# Substitutions in a nanobody modelled against a Fic/DOC family protein

The starting design was a nanobody (VHH) modelled against a largely helical surface of a Fic/DOC family protein from Lachnospiraceae, whose sequence here may represent a single domain. All structures and binding effects described below were computed, and none was measured.

Target sequence: MPYQTFGGADLFPNIYDKAVRYLFGFATNQVFRDGNKRTAAITMLVFLHFNDIELDISSSELAQVTLDVANKKLTEEQVKQFLIKHTI

Starting nanobody sequence: QVQLVESGGGLVQPGGSLRLSCAASGFYVSGYTMSWVRQAPGEGFEWVSSIGPDGNTLDGDSAKGRFTTSRDDAKNTLYLQMSNLQPEDTGVYYCATVMLDDNDRYRVSWGQGTQVTVSS

Modelled complex:
């Protein structure tokens, strides 16, 4: 995504969409090993944290969402709504 | 106590290379997902890459083809080898990890950062 500097207001206007892409893009793209699922989920958390979004989720909740994405049980929009609902 | 210390930044010309280091203490890097993030002047943070306990890496768009993340478990140190650096790569680079606290809540730890400046 190219960076633009005009007005200073258009940087990453949809942080949740980008975060979802980290989980979705890595969790569904290939023969998926368990380590890659966890790494993708943690990457999503790091990205959200550095963009000032903190989540109130348990380790079991994150693991279940990650598994559901890997098993193609959730859409990108559903994951986005889950993240928004769990944002402090 | 968990501590992360980045080093290896500096001033390089476009097309140059740098290797960043992240020395960890208080935990073993081999047991955690370790990440590089960066912040350009006046910009938000960008995720660069992650490496999981099994050694597999995930790379962001800015890293693909140019940056390599690796880990030396004996030295408990994370590395970012950067090549073909361009002015757009200028920024402060941080290493980070995520741990669970006593309340089963994720906490991010990161270091002070190391400055990379790419300029003629």
């Amino acid at each position: 995504m190219p960076y633009q500097t005009f007005g200073g207001a258009d940087l990453f206007p949809n942080i949740y969409d980008k975060a979802v892409r980290y989980l979705f893009g890595f969790a569904t793209n290939q023969v998926f090993r368990d380590g890659n699922k966890r790494t993708a989920a943690i990457t999503m958390l790091v990205f959200l944290h550095f963009n000032d979004i903190e989540l109130d989720i348990s380790s079991s909740e994150l693991a279940q969402v990650t598994l559901d994405v890997a098993n193609k049980k959730l859409t990108e929009e559903q994951v986005k709504q889950f993240l928004i609902k769990h944002t402090i | 106590q968990v501590q992360l210390v980045e080093s290896g930044g500096g001033l390089v010309q476009p097309g140059g290379s740098l290797r960043l280091s992240c020395a960890a203490s208080g935990f073993y890097v081999s047991g955690y997902t370790m990440s590089w993030v960066r912040q350009a002047p006046g910009e938000g943070f960008e995720w660069v890459s992650s490496i999981g306990p099994d050694g597999n890496t995930l790379d962001g768009d800015s890293a693909k083809g140019r940056f390599t993340t690796s880990r030396d478990d004996a030295k408990n140190t994370l590395y970012l080898q950067m090549s073909n650096l361009q002015p757009e790569d200028t920024g402060v680079y941080y290493c980070a990890t995520v741990m669970l606290d006593d309340n089963d809540r994720y906490r991010v730890s990161w270091g002070q950062g190391t400055q990379v400046t790419v300029s003629s």

Residues are numbered sequentially along each chain, not by an antibody scheme. The nanobody's framework supplied much of the interface: Val37, Phe45 and Trp110 gathered around target Phe50, while Trp47 lay against target Tyr22, Phe26 and Thr43. In CDR1, Thr33 met target Thr39 and Ile42, and Ser35 met target Val46. In CDR2, Ser50 hydrogen-bonded to target Thr43, with Leu58 packed nearby. CDR3 ran from target Phe50 across Ile42 and Leu45 to Ser59 and Leu62.

## 1. Asn56Gly

The first variant, Asn56Gly, was predicted to leave binding essentially unchanged. Asn56 in CDR2 only grazed target Arg33 and Asn36, and glycine made no lasting contact. The side chain appeared to contribute little, and the starting design remained the running best.

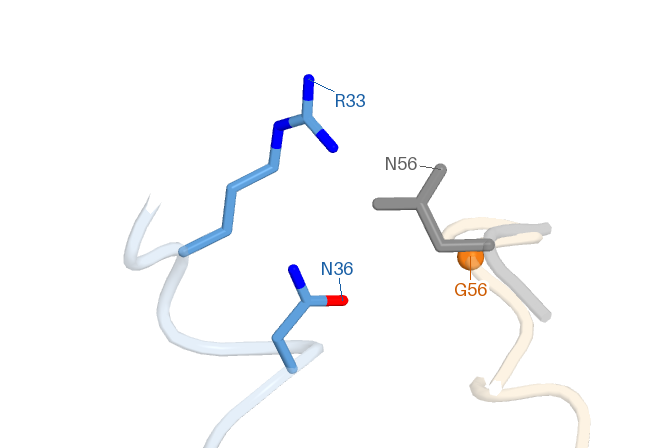
Asn56Gly near target Arg33 and Asn36, with the old side chain in gray, the new one in orange and target residues in blue. Only one of the repeated predictions is pictured each time, with dashes for its possible hydrogen bonds; the text follows the consensus of the predictions, so the two can differ.

## 2. Thr33Val

Predicted binding with Thr33Val improved. Like the threonine before it, this CDR1 valine rested on target Thr39 and Ile42. Valine has nearly the same shape but carries a methyl in place of the hydroxyl, which probably suited the nonpolar surface of Ile42. In CDR3, Arg105 also gained contact with target Asp56, and Tyr106 with target Ile57. This variant became the running best.

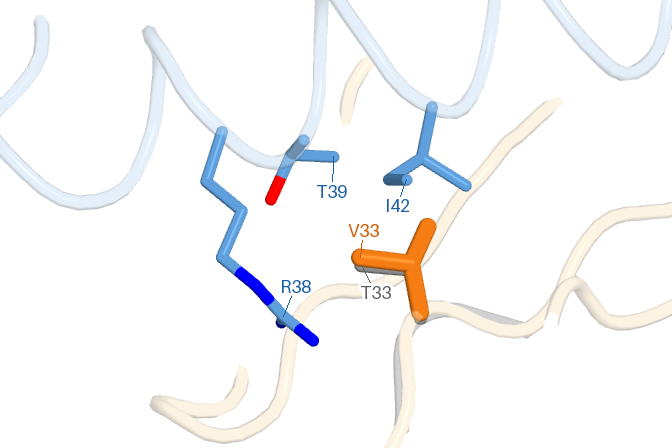
Thr33Val with target Arg38, Thr39 and Ile42.

## 3. Tyr32Arg

With Tyr32Arg included, the nanobody was expected to underperform the running best. Neither residue at this CDR1 position held a contact with the target. Elsewhere, binder Val98 gained target Leu45 and binder Asp104 lost its packing on target Ser58, but these shifts did not clearly explain the result. The variant was set aside.

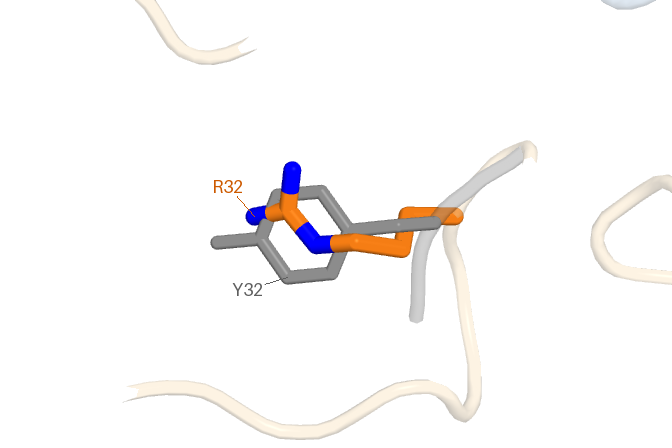
Tyr32Arg, with no target residue close enough to be drawn.

## 4. Ser35Tyr

For the Ser35Tyr variant, modelled binding was far worse. The small CDR1 serine had sat against target Val46, and with tyrosine in its place the complex could not be modelled with confidence. A large aromatic ring probably had no room so close to the target helix, although the uncertain structure could not confirm this. Ser35 was retained.

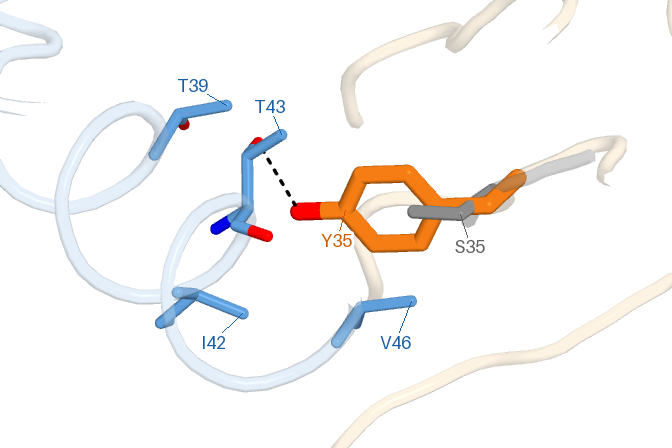
Ser35Tyr with target Thr39, Ile42, Thr43 and Val46.

## 5. Thr57Trp and Tyr106Ser

Our model estimated that Thr57Trp and Tyr106Ser together greatly diminished binding. Position 57 in CDR2 had no stable target contact before or after. In CDR3, Tyr106 had covered target Leu45, Ile57, Ser59 and Leu62, whereas serine merely brushed Leu45 and Ile57. Binder Asp104 also lost its hydrogen bond to the backbone of target Ser59. Uncovering this mostly hydrophobic patch was the likelier cause, but the substitutions were not separated. Neither was kept.

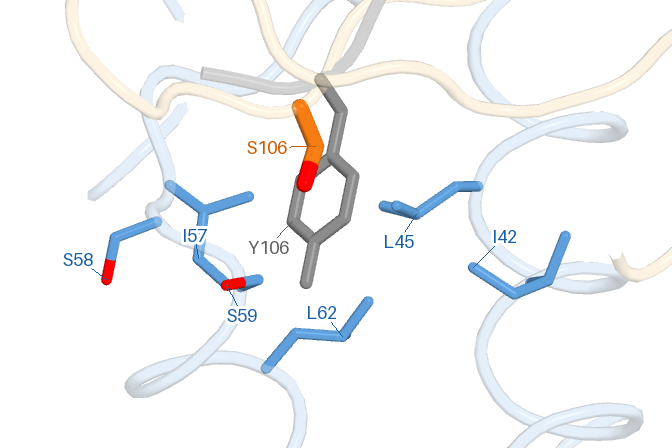
Tyr106Ser with target Ile42, Leu45, Ile57, Ser58, Ser59 and Leu62.

## 6. Ser50Asp

The next substitution, Ser50Asp, was predicted to worsen binding sharply. Aspartate preserved the hydrogen bond from CDR2 to target Thr43 and added contact with target Thr39, while binder Leu58 lost target Ala40 and some CDR3 contacts fell away. A carboxylate is costly to remove from water, and no positive target residue was in contact to compensate, which may have outweighed the retained bond. Ser50 stayed.

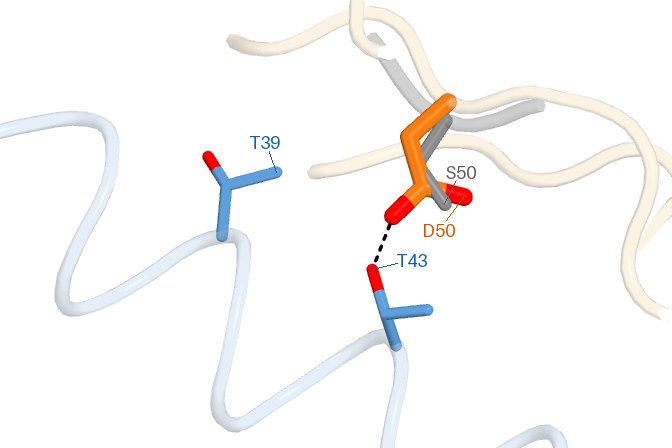
Ser50Asp with target Thr39 and Thr43.

## 7. Asp104Asn

Computed binding with Asp104Asn worsened. Asp104 in CDR3 had lain against target Ser58 and Ser59, hydrogen-bonding to both the backbone and the side chain of Ser59. Asparagine made neither bond and only skimmed target residues 57 to 59. Although similar in size, the neutral amide is a weaker acceptor than a carboxylate, which plausibly explained the loss of this anchor. The running best was unchanged.

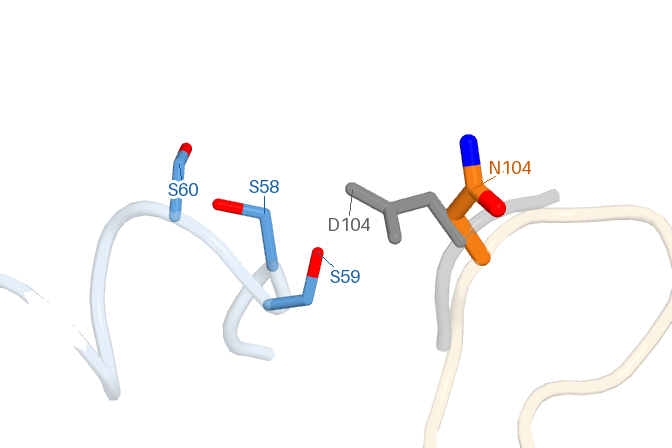
Asp104Asn with target Ser58, Ser59 and Ser60.

## 8. Ala96Gly

A nanobody carrying Ala96Gly was expected to fall far below the running best. The methyl of Ala96, at the base of CDR3, had touched target Phe50, and glycine left no steady contact there. Removing it may have opened a gap beside the aromatic ring and made the backbone more flexible where the loop begins. Alanine was retained.

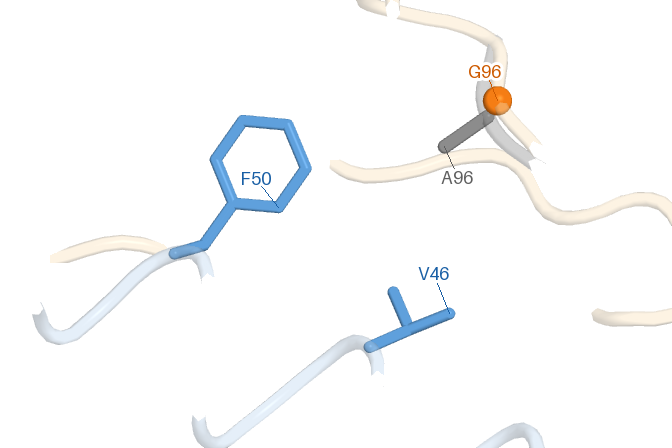
Ala96Gly with target Val46 and Phe50.

## 9. Val98Leu

For the Val98Leu variant, the interface was predicted to bind much more weakly. Leucine at this CDR3 position kept valine's contact with target Ile42 and also reached target Leu45. However, binder Ser35 lost target Val46, and binder Arg105 lost target Asp56 and Ile57. The longer side chain seemed to gain its own contact by disturbing the fit around it. It was not carried forward.

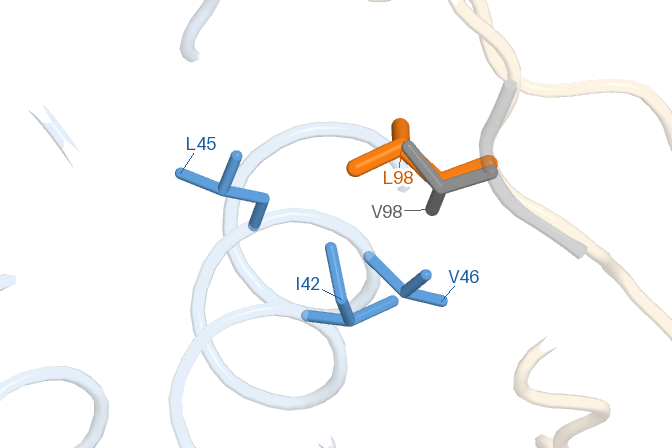
Val98Leu with target Ile42, Leu45 and Val46.

## 10. Gly52Trp

The calculations indicated that Gly52Trp diminished binding. Gly52 in CDR2 had scarcely reached target Thr39, whereas tryptophan packed against target Phe32 and Asn36 and hydrogen-bonded to Thr39. New hydrogen bonds also appeared elsewhere, including one from binder Asp54 to target Asn36. Against this, binder Val33 and Leu58 both lost target Thr39, and Leu58 lost target Ala40. The bulky ring apparently displaced packing that was worth more than it added, and glycine was kept.

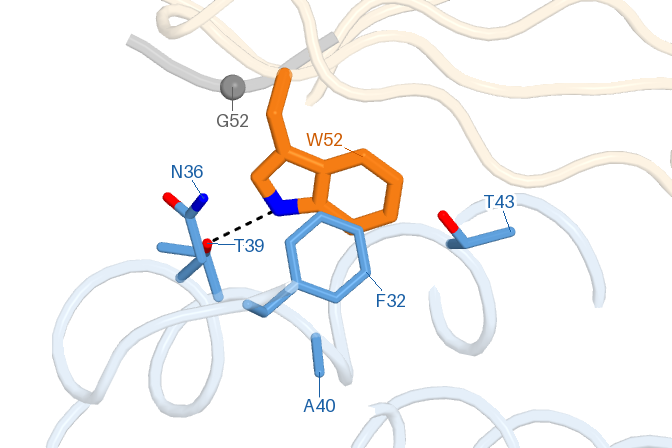
Gly52Trp with target Phe32, Asn36, Thr39, Ala40 and Thr43.

## 11. Tyr106Lys

Another CDR3 substitution, Tyr106Lys, was predicted to worsen binding greatly. Lysine still reached target Leu45, Ser59 and Leu62 and added a hydrogen bond to Ser59, but it lost target Ile57, as did neighbouring binder Arg105. A flexible, charged chain was probably a poor replacement for a broad ring on these leucines. Together with the earlier serine variant, this suggested that the patch preferred an aromatic cover. Tyr106 was retained.

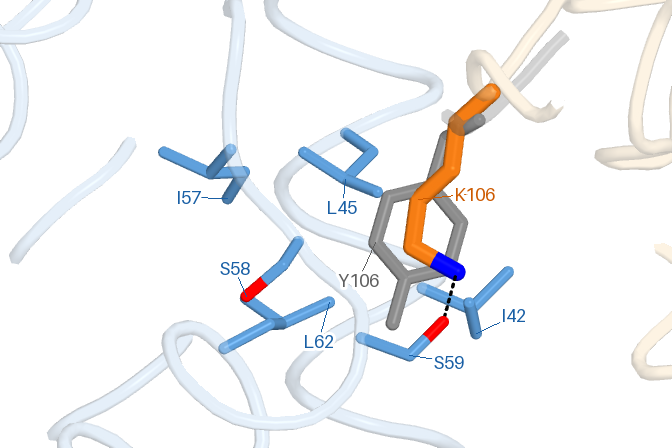
Tyr106Lys with target Ile42, Leu45, Ile57, Ser58, Ser59 and Leu62.

## 12. Tyr32Arg and Ser35Pro

Modelled binding with Tyr32Arg and Ser35Pro improved. Arg32 again made no steady target contact, while Pro35 took over serine's place against target Val46. The backbone of binder Phe45 gained a hydrogen bond to target Asn51, and binder Tyr106 reached target Ile42. Binder Asp104 now bonded to the backbone of target Ser59 through its own backbone, and it lost its packing on target Ser58.

Because Tyr32Arg alone had been unfavorable on the same background, the gain pointed to proline, at least in the presence of Arg32. Its compact, nonpolar ring plausibly suited Val46 in a space too small for tyrosine. Both substitutions entered the running best.

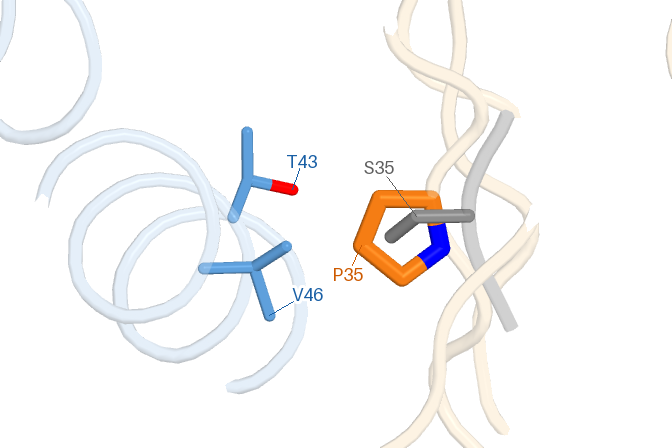
Ser35Pro with target Thr43 and Val46.

## 13. Asn56Gln

With Asn56Gln, the nanobody was expected to track the running best closely. The longer glutamine settled against target Arg33, where asparagine had made only glancing contact with Arg33 and Asn36. As with glycine earlier, changing the reach of an uncharged residue at this edge of CDR2 seemed to matter little. Asn56 stayed.

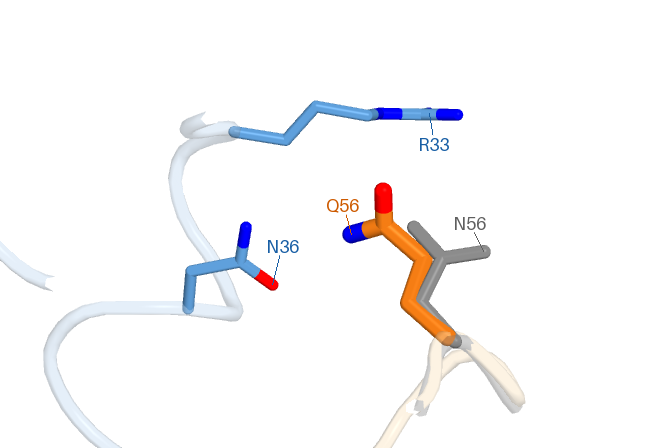
Asn56Gln with target Arg33 and Asn36.

## 14. Gly52Asn and Val98Ala

For the variant combining Gly52Asn and Val98Ala, predicted binding was about the same. Asn52 lightly brushed target Gly35 and Thr39, and Ala98 preserved valine's contact with target Ile42. Binder Asp104 and Arg105 returned to some of their earlier contacts. Both positions appeared to accept these residues more readily than the larger tryptophan and leucine, although opposing effects could have cancelled. The pair was not adopted.

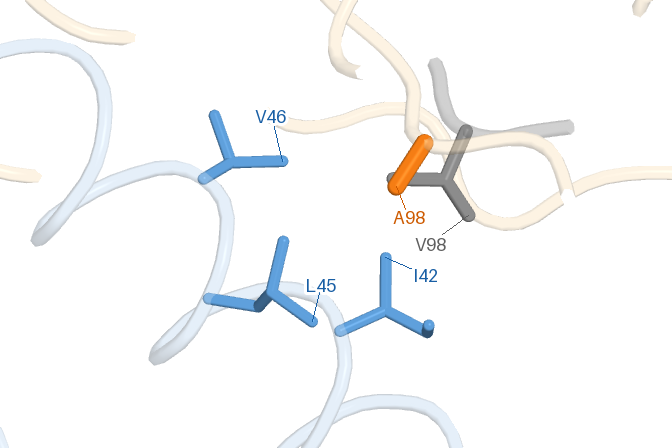
Val98Ala with target Ile42, Leu45 and Val46.

## 15. Pro53Phe

Our model estimated that Pro53Phe did not appreciably change binding. Pro53 in CDR2 had loosely bordered target Gly35, Arg38 and Thr39. Phenylalanine only grazed Arg38, and binder Val33 lost its contact with that residue. The ring evidently found no surface to bury itself against, and proline was kept.

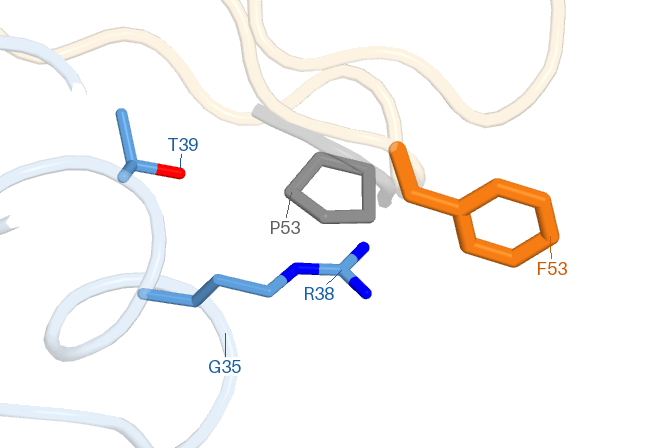
Pro53Phe with target Gly35, Arg38 and Thr39.

## 16. Asn56Arg and Leu100Gln

The pairing of Asn56Arg with Leu100Gln was predicted to worsen binding. Unlike the loosely placed asparagine, Arg56 pressed against target Arg33, bringing two positive charges together. In CDR3, Gln100 replaced leucine's packing on target Ser59 with a hydrogen bond. Binder Arg105 gained a salt bridge to target Glu61, and binder Ala96 reached target Val46. Charge repulsion would fit the tolerance of glycine and glutamine at position 56, but the loss of leucine could also have been responsible. Neither substitution was kept.

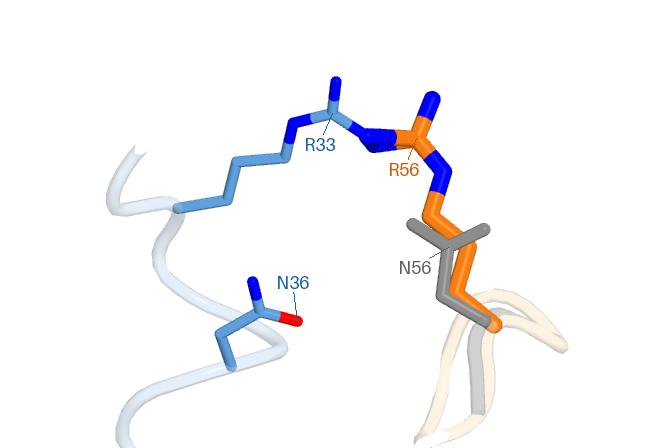
Asn56Arg with target Arg33 and Asn36.

## 17. Val108Ile

Computed binding with Val108Ile held about level. Val108, late in CDR3, lay against target Val46 and His49, and isoleucine kept both contacts while adding target Leu45. Extra hydrophobic surface brought no evident benefit here, so the running best stood.

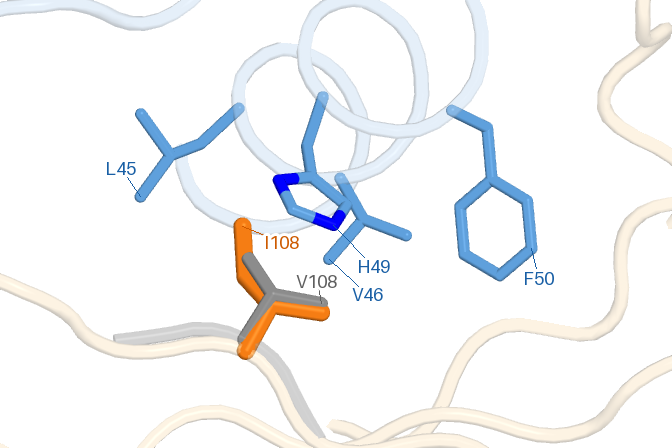
Val108Ile with target Leu45, Val46, His49 and Phe50.

## 18. Val108Ser

With Val108Ser in place, the nanobody was expected to outbind the running best. Serine gave up valine's contact with target Val46 but stayed against target His49 and formed a hydrogen bond to it. Neighbouring binder Arg107 gained a salt bridge to target Glu54, while the bond from binder Phe45 to target Asn51 was lost. A hydroxyl can pair with the histidine ring as valine and isoleucine cannot, and this, along with the salt bridge, probably accounted for the gain. The variant became the running best.

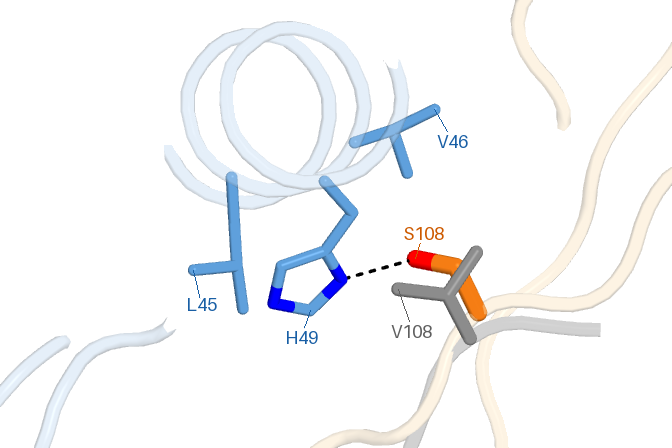
Val108Ser with target Leu45, Val46 and His49.

## 19. Ser50Gly

For the Ser50Gly variant, predicted binding was far worse. Glycine removed the hydrogen bond to target Thr43 and left no stable contact at this position, and binder Val33 lost target Arg38. New hydrogen bonds from binder Asp104 and Arg105 to the target backbone did not compensate. Taken with the aspartate result, this suggested that Thr43 needed a small, uncharged hydrogen-bonding partner. Ser50 was retained.

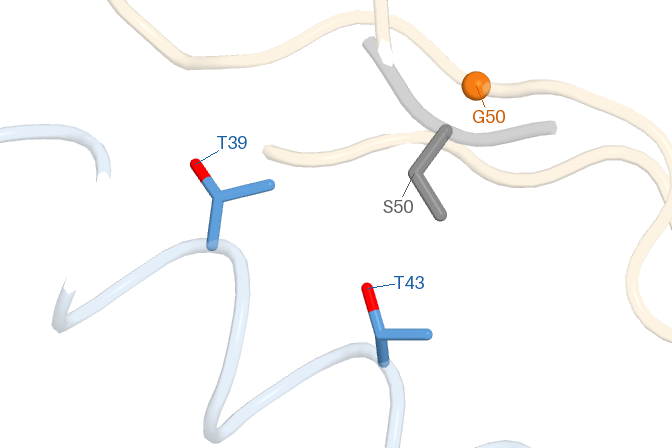
Ser50Gly with target Thr39 and Thr43.

## The final design

The best design overall was variant 18, which carried Tyr32Arg, Thr33Val, Ser35Pro and Val108Ser. It was predicted to bind far better than the starting design, and its interface was modelled with confidence.

Final nanobody sequence: QVQLVESGGGLVQPGGSLRLSCAASGFYVSGRVMPWVRQAPGEGFEWVSSIGPDGNTLDGDSAKGRFTTSRDDAKNTLYLQMSNLQPEDTGVYYCATVMLDDNDRYRSSWGQGTQVTVSS

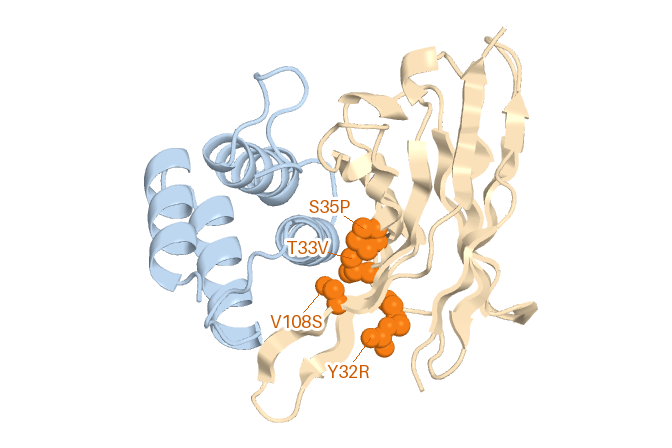
The final complex, with the target in pale blue, the binder in pale orange and the side chains that differ from the start as orange spheres.

## What the target wants from a binder

Along the target helix from Thr39 to Phe50, the predictions favored compact, closely fitting side chains: binder Val33 against Thr39 and Ile42, Pro35 against Val46, Val98 or possibly alanine against Ile42, and Ala96 against Phe50. Framework residues Val37, Phe45, Tyr94 and Trp110 also surrounded target Phe50, and Trp47 covered target Tyr22 and Phe26, though none of these was varied. The patch around target Leu45 and Leu62 was best served by the aromatic ring of binder Tyr106.

The favored polar residues each had a specific partner: binder Ser50 for target Thr43, Ser108 for target His49, and Asp104 for target Ser59. In the final model, binder Arg105 and Arg107 also formed salt bridges with target Asp56 and Glu54.

The predictions argued against bulky side chains at binder positions 35, 52 and 98, glycine at 50 or 96, a negative charge at 50, and loss of the ring at 106 or the carboxylate at 104. A positive charge facing target Arg33 was a less certain liability. The uncharged replacements tried at peripheral positions 53 and 56 made little difference, and added contacts offered no predicted advantage where they displaced existing packing.